A tyrosine set in a helix, between an aspartate and a phenylalanine in sequence, is the landmark of this site on a BTB/POZ protein from Glomeromycetes. The target sequence may represent just one domain of that protein, and the binder is a nanobody (VHH) of 126 residues. All structures and binding effects described here are computed, and none has been measured.

Target sequence: MTTQLNLDRENEVMFAREETIILNVGGVKYETYPSTLTAFPDTLLGTMFQERNREMLHPKNGNEYFIDRNGYAFRYILEFYRNGKILWSDRADKNLVAVTREELDQEIDYFQIPVKDIAVTSV

Starting nanobody: QVQLVESGGGLVQAGDSLRLSCAASGRTSRVVAIAWFRQAPGKEREFVAAIILATLYEYYADSVRGRFTISKDNAKNTVNLRMNSLKSEDTAIYYCAAMLLKSLSLDFGPEDFNYWGQGTQVTVSS

Computed backbone of the complex, before any changes:
């Protein structure tokens, strides 16, 4: 892995040699790629992780970025970056911390996610 | 539009502390950073400190590092600048400024800030 990082520095190739980052959202950690975020450049995280801004970010342990927000609600925000949609359900999996629609809507606004309508999954 | 209102300026003696507050109102959901700038008579407006609202990371000009602290007060929805160990060269009009997402730049040049307050005077006498 260390040797791979050195090659990435020297080559600047078109290959996807991107390393993951950790988003620590209110103590809940999420691992993803910077390119997952930048695919939606008009959102808060998509803009912050543009290459022009990365050198000024202050990660912990080299790759961990703290965000003082609702970490349980963030699972839906991250799925927007992965899938282009937020799929929220008032019947969340019993193994997951419940997130109200109001809590999610606050995070949608905070991260400047462009989706105004959220699909509700019903049984 | 975003409206910014500074408060807390005044006349103090060298060595004193002072706390400035910036209250933001209007369409603030697209504001990603709040900064303080200052302008002394006959000089250009200079960067003092900034905070990124999403991450709470703080940035400081070298001239104030270690003396000034920028912070966000979520209960009051304000961004504050606590200024300790004030010097006569800190005398200036202090401006609060807001940066929108489309303009995000971590160089914190004044041209990257979309909205400005009217300023609050800080005068430090010896």
């Amino acid at each position: 892995m260390t040797t791979q990082l050195n090659l990435d520095r020297e080559n600047e190739v078109m290959f996807a040699r991107e390393e993951t980052i950790i988003l620590n959202v209110g103590g809940v950690k999420y691992e993803t790629y910077p390119s997952t975020l930048t695919a939606f450049p008009d959102t808060l995280l998509g803009t912050m992780f543009q290459e022009r801004n990365r050198e000024m970010l202050h990660p912990k342990n080299g790759n961990e970025y703290f965000i003082d927000r609702n970490g349980y609600a963030f699972r839906y925000i991250l799925e927007f970056y992965r899938n282009g949609k937020i799929l929220w359900s008032d019947r969340a999996d019993k193994n997951l911390v419940a997130v109200t629609r109001e809590e999610l809507d606050q995070e949608i606004d905070y991260f400047q996610i462009p989706v105004k309508d959220i699909a509700v999954t019903s049984v | 539009q975003v409206q910014l209102v500074e408060s807390g300026g005044g006349l103090v003696q060298a060595g004193d502390s002072l706390r400035l507050s910036c209250a933001a109102s209007g369409r603030t959901s697209r504001v990603v950073a709040i900064a303080w700038f200052r302008q002394a008579p006959g000089k250009e407006r200079e960067f003092v400190a900034a905070i990124i609202l999403a991450t709470l990371y703080e940035y400081y000009a070298d001239s104030v590092r270690g003396r000034f602290t920028i912070s966000k007060d979520n209960a009051k929805n304000t961004v504050n600048l606590r200024m300790n160990s004030l010097k006569s060269e800190d005398t200036a009009i202090y401006y609060c400024a807001a940066m929108l997402l489309k303009s995000l730049s971590l160089d914190f040049g004044p041209e990257d800030f979309n909205y400005w307050g009217q300023g609050t005077q800080v005068t430090v006498s010896s």

That tyrosine is the target's Tyr110. Residues are numbered sequentially along each chain, with no antibody numbering scheme, and CDR1, CDR2 and CDR3 are the nanobody's variable loops. Each mutant is made from, and compared with, the working design, meaning the best design so far.

## Mutant 1: A54P

The starting nanobody has no reliable modelled position on the target, so its Ala54, in CDR2, has no contacts to assign. What does A54P do?

Predicted binding is improved, and this mutant becomes the working design. Pro54 rests against the target's helical residues Leu44 and Met48. Proline offers a compact nonpolar ring and restricts the backbone, and either property could help the loop settle on this hydrophobic surface.

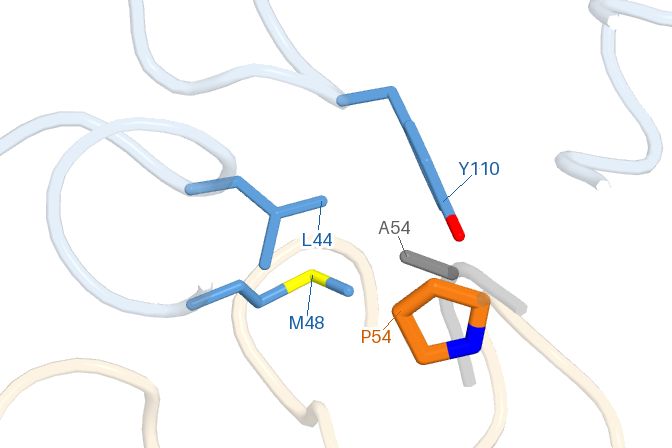
A54P, with the old side chain in gray, the new one in orange, and the target's Leu44, Met48 and Tyr110 in blue. These views use one predicted model apiece and draw its polar contacts as dashes; the discussion ignores those that don't recur across predictions.

## Mutant 2: L106E

Leu106, in the binder's CDR3, lies against the target's Met56. How does L106E, which brings in a negative charge, fare?

Predicted binding is essentially unchanged, and the working design keeps leucine. Glu106 only grazes Met56, while the binder's Tyr59 gains a hydrogen bond to the target's His58. The new bond may offset the thinner nonpolar contact.

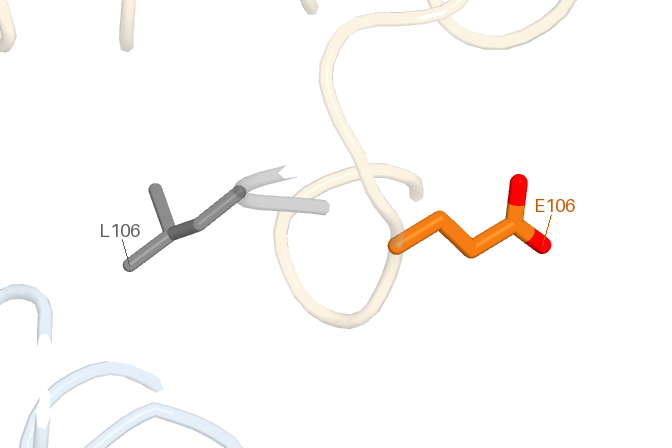
L106E, with the old binder laid onto the new pose and no target residue near enough to draw.

## Mutant 3: T55S

Thr55 in CDR2 makes only glancing contact with the target's Met48 and Phe66. What follows when T55S keeps its hydroxyl but removes its methyl group?

The replacement is computed to be unfavorable and is dropped. The nanobody no longer has a dependable placement. Such light contacts hardly explain this, though threonine's branched side chain may help shape the loop.

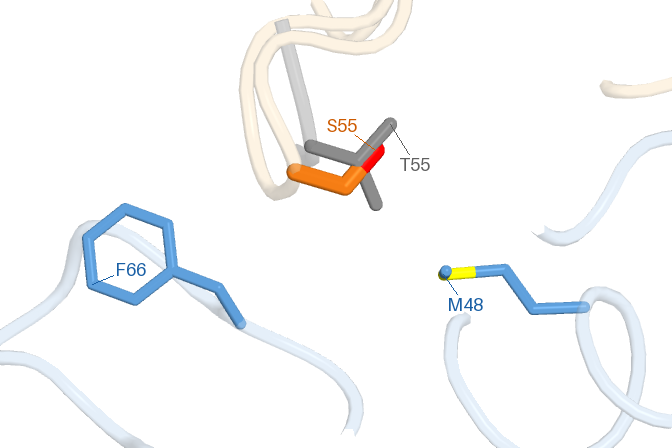
T55S beside the target's Met48 and Phe66.

## Mutant 4: P54Q

The binder's Pro54 sits on the target's Leu44 and Met48. What is the effect of P54Q, which substitutes a longer side chain ending in an amide?

Predicted binding is reduced, so proline stays. No trustworthy arrangement of the complex emerges. Glutamine frees the backbone and brings a polar group to a nonpolar patch, and both changes probably count against it.

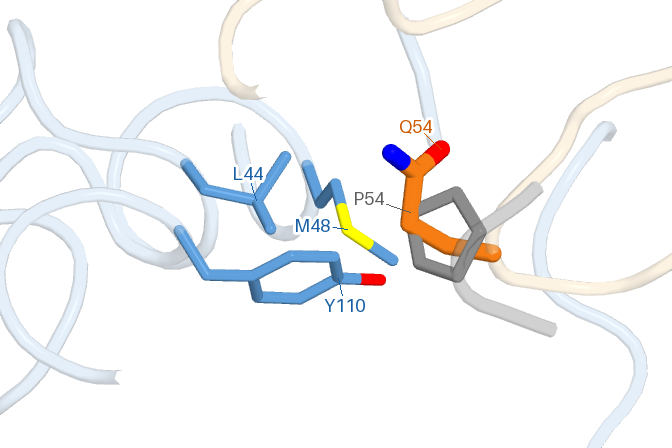
P54Q with the target's Leu44, Met48 and Tyr110.

## Mutant 5: R30L

Arg30, in CDR1, leans on Gln112 in a target loop. How does the design respond when R30L exchanges this charged side chain for a hydrophobic one?

The change is computed to be unfavorable, and Arg30 is retained. The mutant's position on the target is uncertain. Arginine plausibly suits this polar area, close to the target's acidic Asp109, where a leucine side chain can offer neither charge nor hydrogen bonds.

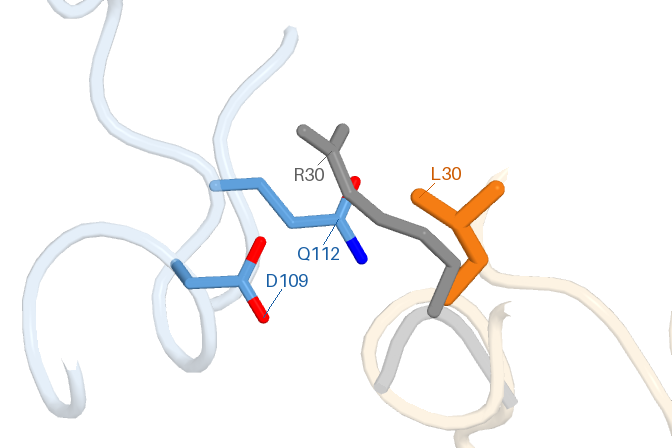
R30L near the target's Asp109 and Gln112.

## Mutant 6: L101M

Leu101 in CDR3 nestles among the target's Thr43, Leu44, Thr47 and Gln112. What happens with L101M, a swap between nonpolar residues of similar size?

Predicted binding is reduced, and the working design stays as it is. The modelled complex loses its well-defined arrangement. Methionine is unbranched and more flexible, so the result suggests that leucine's shape matters here as well as its hydrophobicity.

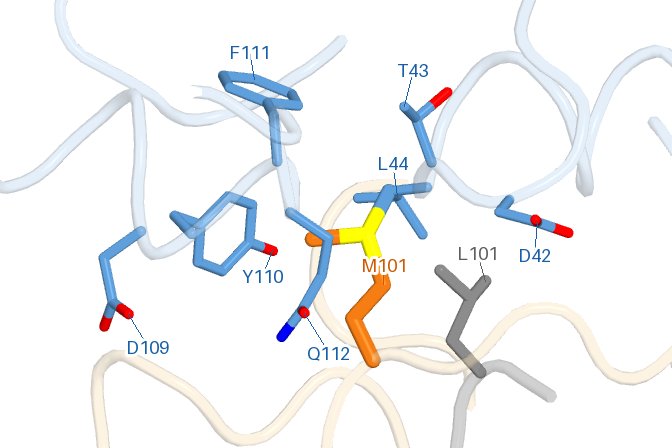
L101M among target residues including Thr43, Leu44, Tyr110 and Gln112.

## Mutant 7: L53R

Leu53, in CDR2, has no consistent contact with the target. What comes of L53R, which puts a long, positively charged side chain there?

Predicted binding is greatly improved, and L53R joins A54P in the working design. Arg53 lies against the target's Tyr110. Other contacts form too: the binder's Val32, Pro54 and Tyr59 meet the target's Leu44, Ile67 and Met56, respectively. Arginine's long stem and flat, charged tip both suit aromatic rings, so reaching Tyr110 may help seat the whole nanobody more snugly.

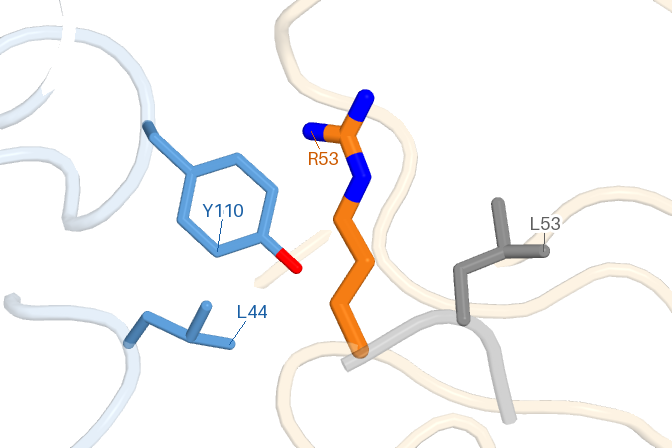
L53R with the target's Leu44 and Tyr110.

## Mutant 8: L101G

In the new working design, Leu101 still contacts the target's Thr43, Leu44, Thr47 and Gln112. What if L101G removes the side chain altogether?

This is computed to be strongly unfavorable, and leucine remains. The nanobody cannot be placed with any assurance. Glycine probably leaves a gap and loosens CDR3. Together with the methionine result, this points to a need for nonpolar bulk of a particular shape.

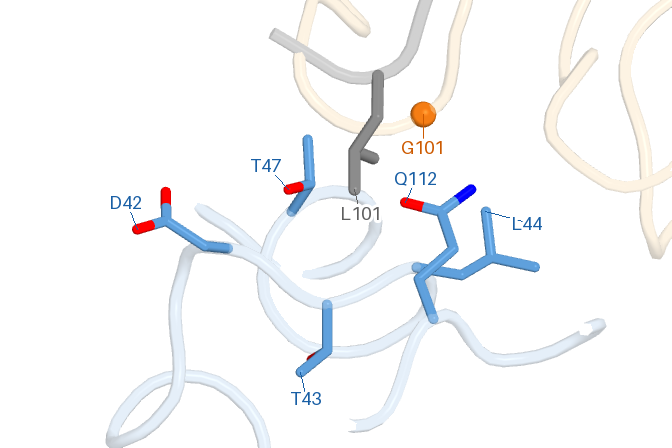
L101G beside the target's Asp42, Thr43, Leu44, Thr47 and Gln112.

## Mutant 9: R53P

The binder's Arg53 rests on the target's Tyr110. How does R53P, which sets a second proline beside Pro54, turn out?

Predicted binding is sharply reduced, so arginine is kept. Pro53 finds no lasting partner, and its neighbor Pro54 loses the target's Leu44 and Ile67, although the binder's Tyr57 picks up the target's Leu57. Like the original leucine, proline lacks arginine's reach and charge, and it may also bend CDR2 away from the hydrophobic patch.

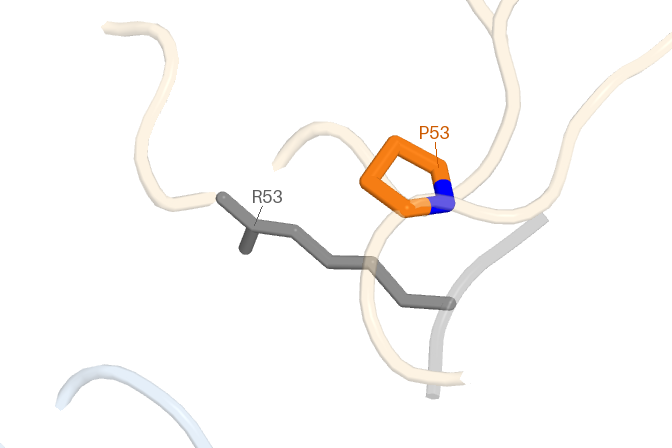
R53P, with the old binder overlaid on the new pose and no target residue close enough to show.

## Mutant 10: P54L

The binder's Pro54 now touches the target's Leu44, Leu45, Ile67 and Tyr110. What does the larger nonpolar side chain of P54L bring?

The replacement is computed to be unfavorable and is not carried forward. Leu54 contacts the target's Leu44, Leu45, Met48 and Ile67, while Tyr110 loses this neighbor but gains a backbone hydrogen bond with the binder's Arg53. These contacts do not clearly explain the decline. Proline's compactness or stiffness may supply something that hydrophobicity alone cannot.

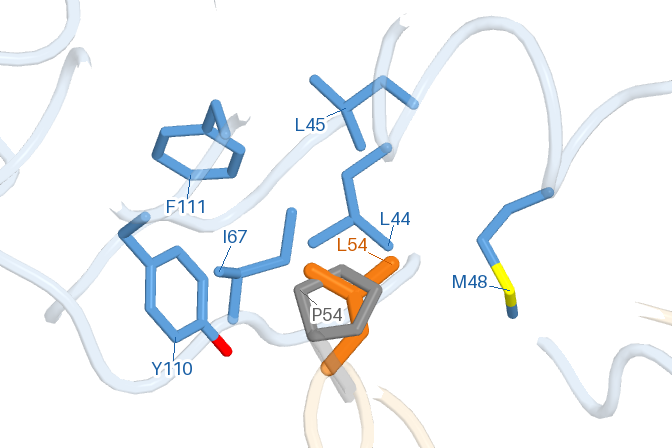
P54L amid the target's Leu44, Leu45, Met48, Ile67, Tyr110 and Phe111.

## Mutant 11: L104R

Leu104 in CDR3 covers the target's Thr47 and Met48 and makes a backbone hydrogen bond to its Arg52. What is the result of L104R?

Predicted binding is reduced, and Leu104 stays. Arg104 merely brushes the target's Arg52 and Asn53. The binder's Ser29 and Arg30 gain hydrogen bonds to the target's Gln112 and Asp42, and its Val32 shifts from Leu44 to Met48. Meanwhile the binder's Pro54 and Leu101 lose the target's Tyr110 and Gln112, respectively. Lost nonpolar contact and repulsion from Arg52 are both plausible causes.

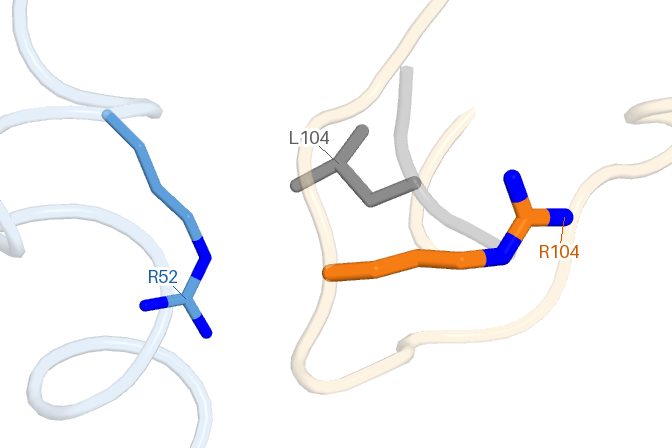
L104R near the target's Arg52, with the old binder laid onto the new pose.

## Mutant 12: Y57N

Tyr57, in CDR2, sits against His58 in a target loop. How does Y57N, trading an aromatic ring for a small amide, affect the design?

It is computed to be unfavorable, so the working design keeps tyrosine. Asn57 only skims the target's Met56, Leu57 and His58. The broad ring likely gives the histidine a contact surface that the shorter asparagine cannot match.

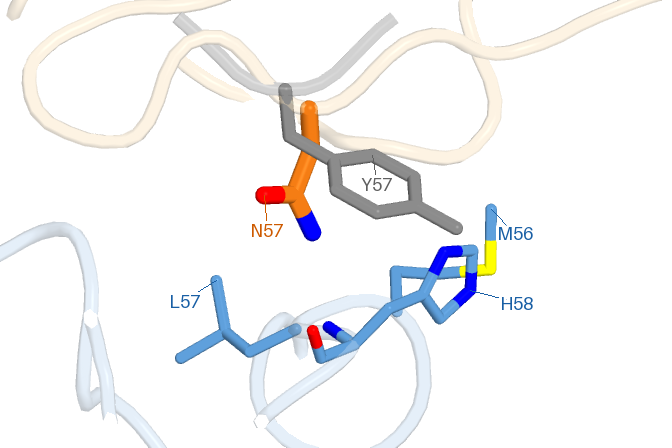
Y57N alongside the target's Met56, Leu57 and His58.

## Mutant 13: S105N

Ser105 in CDR3 makes faint contact with the target's Asn53. What happens when S105N installs a somewhat larger polar side chain?

Predicted binding is improved, and the working design now carries L53R+A54P+S105N. Asn105 touches the target's Arg52 and Asn53 only lightly, so direct contacts offer little explanation. Asparagine might favor a local backbone shape that positions the neighboring Leu104 and Leu106.

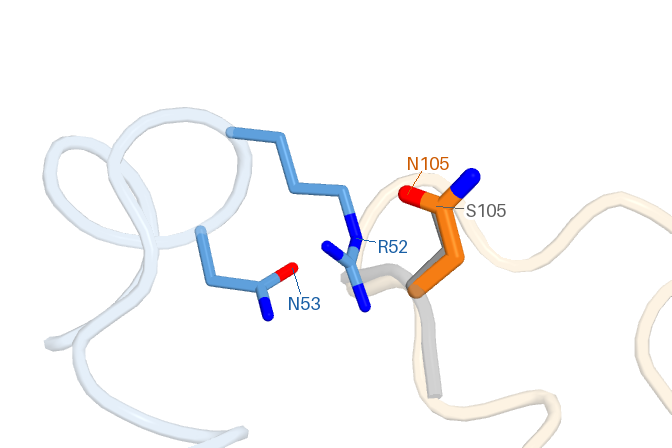
S105N next to the target's Arg52 and Asn53.

## Mutant 14: P54A

The binder's Pro54 is surrounded by the target's Leu44, Met48, Ile67, Tyr110 and Phe111. With Arg53 and Asn105 in the nanobody, what does restoring alanine through P54A do?

Predicted binding is greatly reduced, and proline is retained. Ala54 touches only Tyr110, with which it also makes a backbone hydrogen bond. The binder's Tyr57 gains contact with the target's Leu57 and a hydrogen bond to the His58 backbone, and the binder's Leu104 meets Met48, but these do not compensate. Since glutamine and leucine also fall short, proline's combination of nonpolar fit and rigidity seems the best explanation.

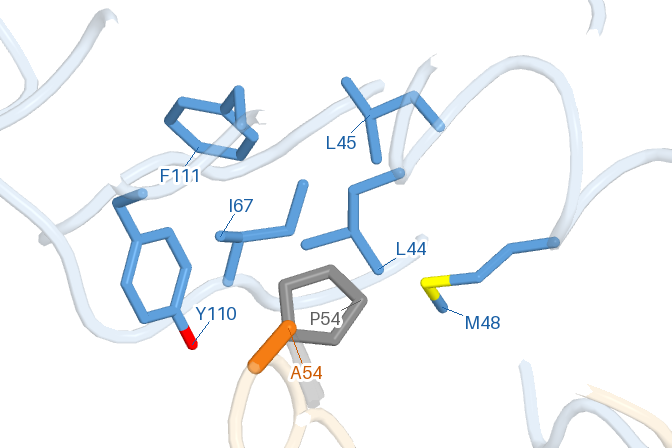
P54A with the target's Leu44, Leu45, Met48, Ile67, Tyr110 and Phe111.

## Mutant 15: L106S

The binder's Leu106 now lies against the target's Asn53 and Met56 and forms a backbone hydrogen bond to Asn53. How does the small, polar replacement L106S fare?

Serine is computed to be unfavorable and is set aside. Ser106 keeps Met56 but loses Asn53. The binder's Ile52 gains the target's Met48 and Met56, and its Ser29 gains a backbone hydrogen bond to Gln112. However, the binder's Val32, Pro54 and Tyr59 lose the target's Leu44, Tyr110 and His58, respectively. Leucine may hold the interface in register through Asn53. Glutamate was tolerated in an earlier design that lacked this contact, so the preference may depend on context.

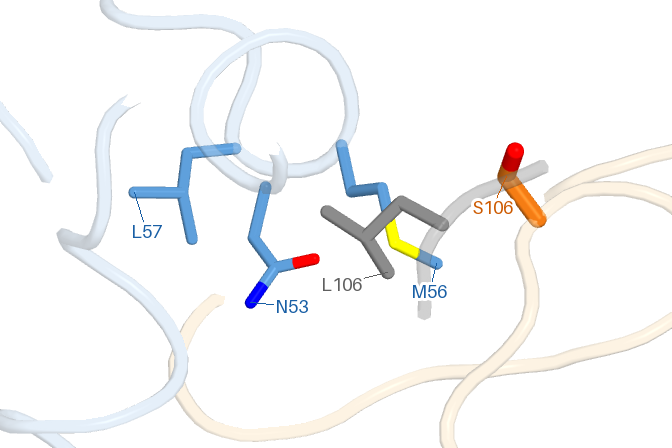
L106S beside the target's Asn53, Met56 and Leu57.

## Mutant 16: L106V

The binder's Leu106 still spans the target's Asn53 and Met56. What about L106V, which stays nonpolar but is shorter and branches nearer the backbone?

Predicted binding is reduced, leaving the working design as it is. Val106 contacts Met56 but gives up Asn53, including the hydrogen bond. The binder's Ser29 gains hydrogen bonds to the target's Asp109 and Gln112, while the binder's Val32 and Pro54 part from Leu44, and Pro54 also leaves Tyr110. The resemblance to serine suggests that side-chain length matters, which would also fit the earlier tolerance of glutamate.

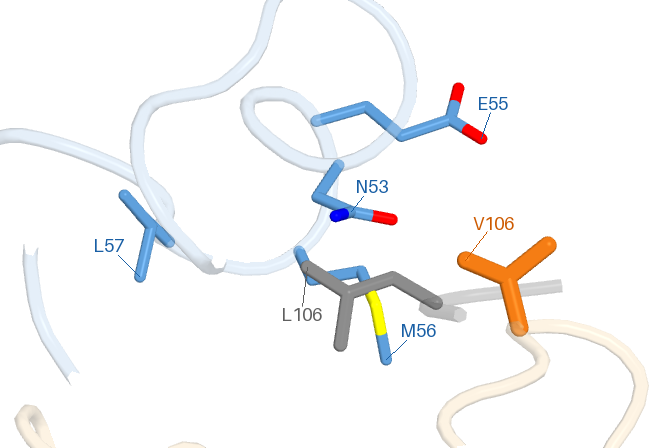
L106V with the target's Asn53, Glu55, Met56 and Leu57.

## What this target wants from a binder

The best design overall is L53R+A54P+S105N, whose predicted binding is greatly improved over the start and whose modelled interface is well defined.

Final nanobody: QVQLVESGGGLVQAGDSLRLSCAASGRTSRVVAIAWFRQAPGKEREFVAAIIRPTLYEYYADSVRGRFTISKDNAKNTVNLRMNSLKSEDTAIYYCAAMLLKSLNLDFGPEDFNYWGQGTQVTVSS

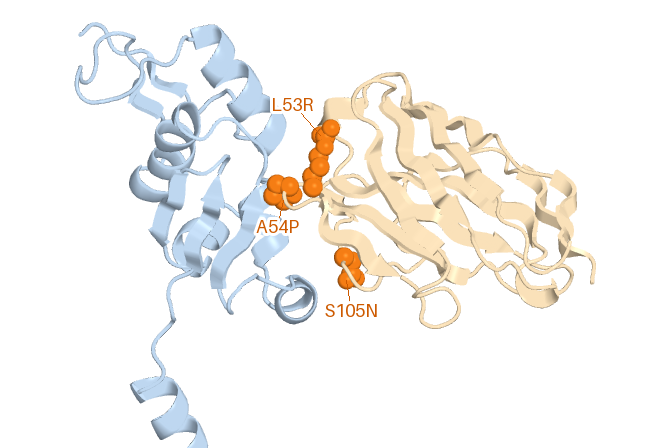
The whole final complex, with the target in pale blue, the binder in pale orange, and the side chains of L53R+A54P+S105N as orange spheres.

In CDR2, the predictions favor a compact, rigid proline at position 54, fitted against the target's Leu44, Met48, Ile67, Tyr110 and Phe111, with arginine at 53 reaching Tyr110. They prefer threonine to serine at 55, which ends up against the target's Tyr65, and an aromatic ring at 57 against its His58. The binder's Tyr59 and Val32 also contact the target, though neither is tested by replacement.

In CDR3, they favor leucines: at 101 beside the target's Thr43, Leu44, Thr47 and Gln112, at 104 beside Thr47, and at 106 beside Asn53 and Met56. Leu104 and Leu106 add backbone hydrogen bonds to the target's Arg52 and Asn53, and asparagine is preferred to serine between them. In CDR1, they favor keeping Arg30, which forms a salt bridge with the target's Asp109 in the final model.

On the binder, the predictions argue against proline at 53, against alanine, glutamine or leucine at 54, and against leucine at 30 or arginine at 104. They also disfavor shrinking the side chains at 55, 57, 101 and 106. Even a conservative replacement such as L101M is computed to be unfavorable, so this surface appears to ask for a close match in shape as well as in chemistry.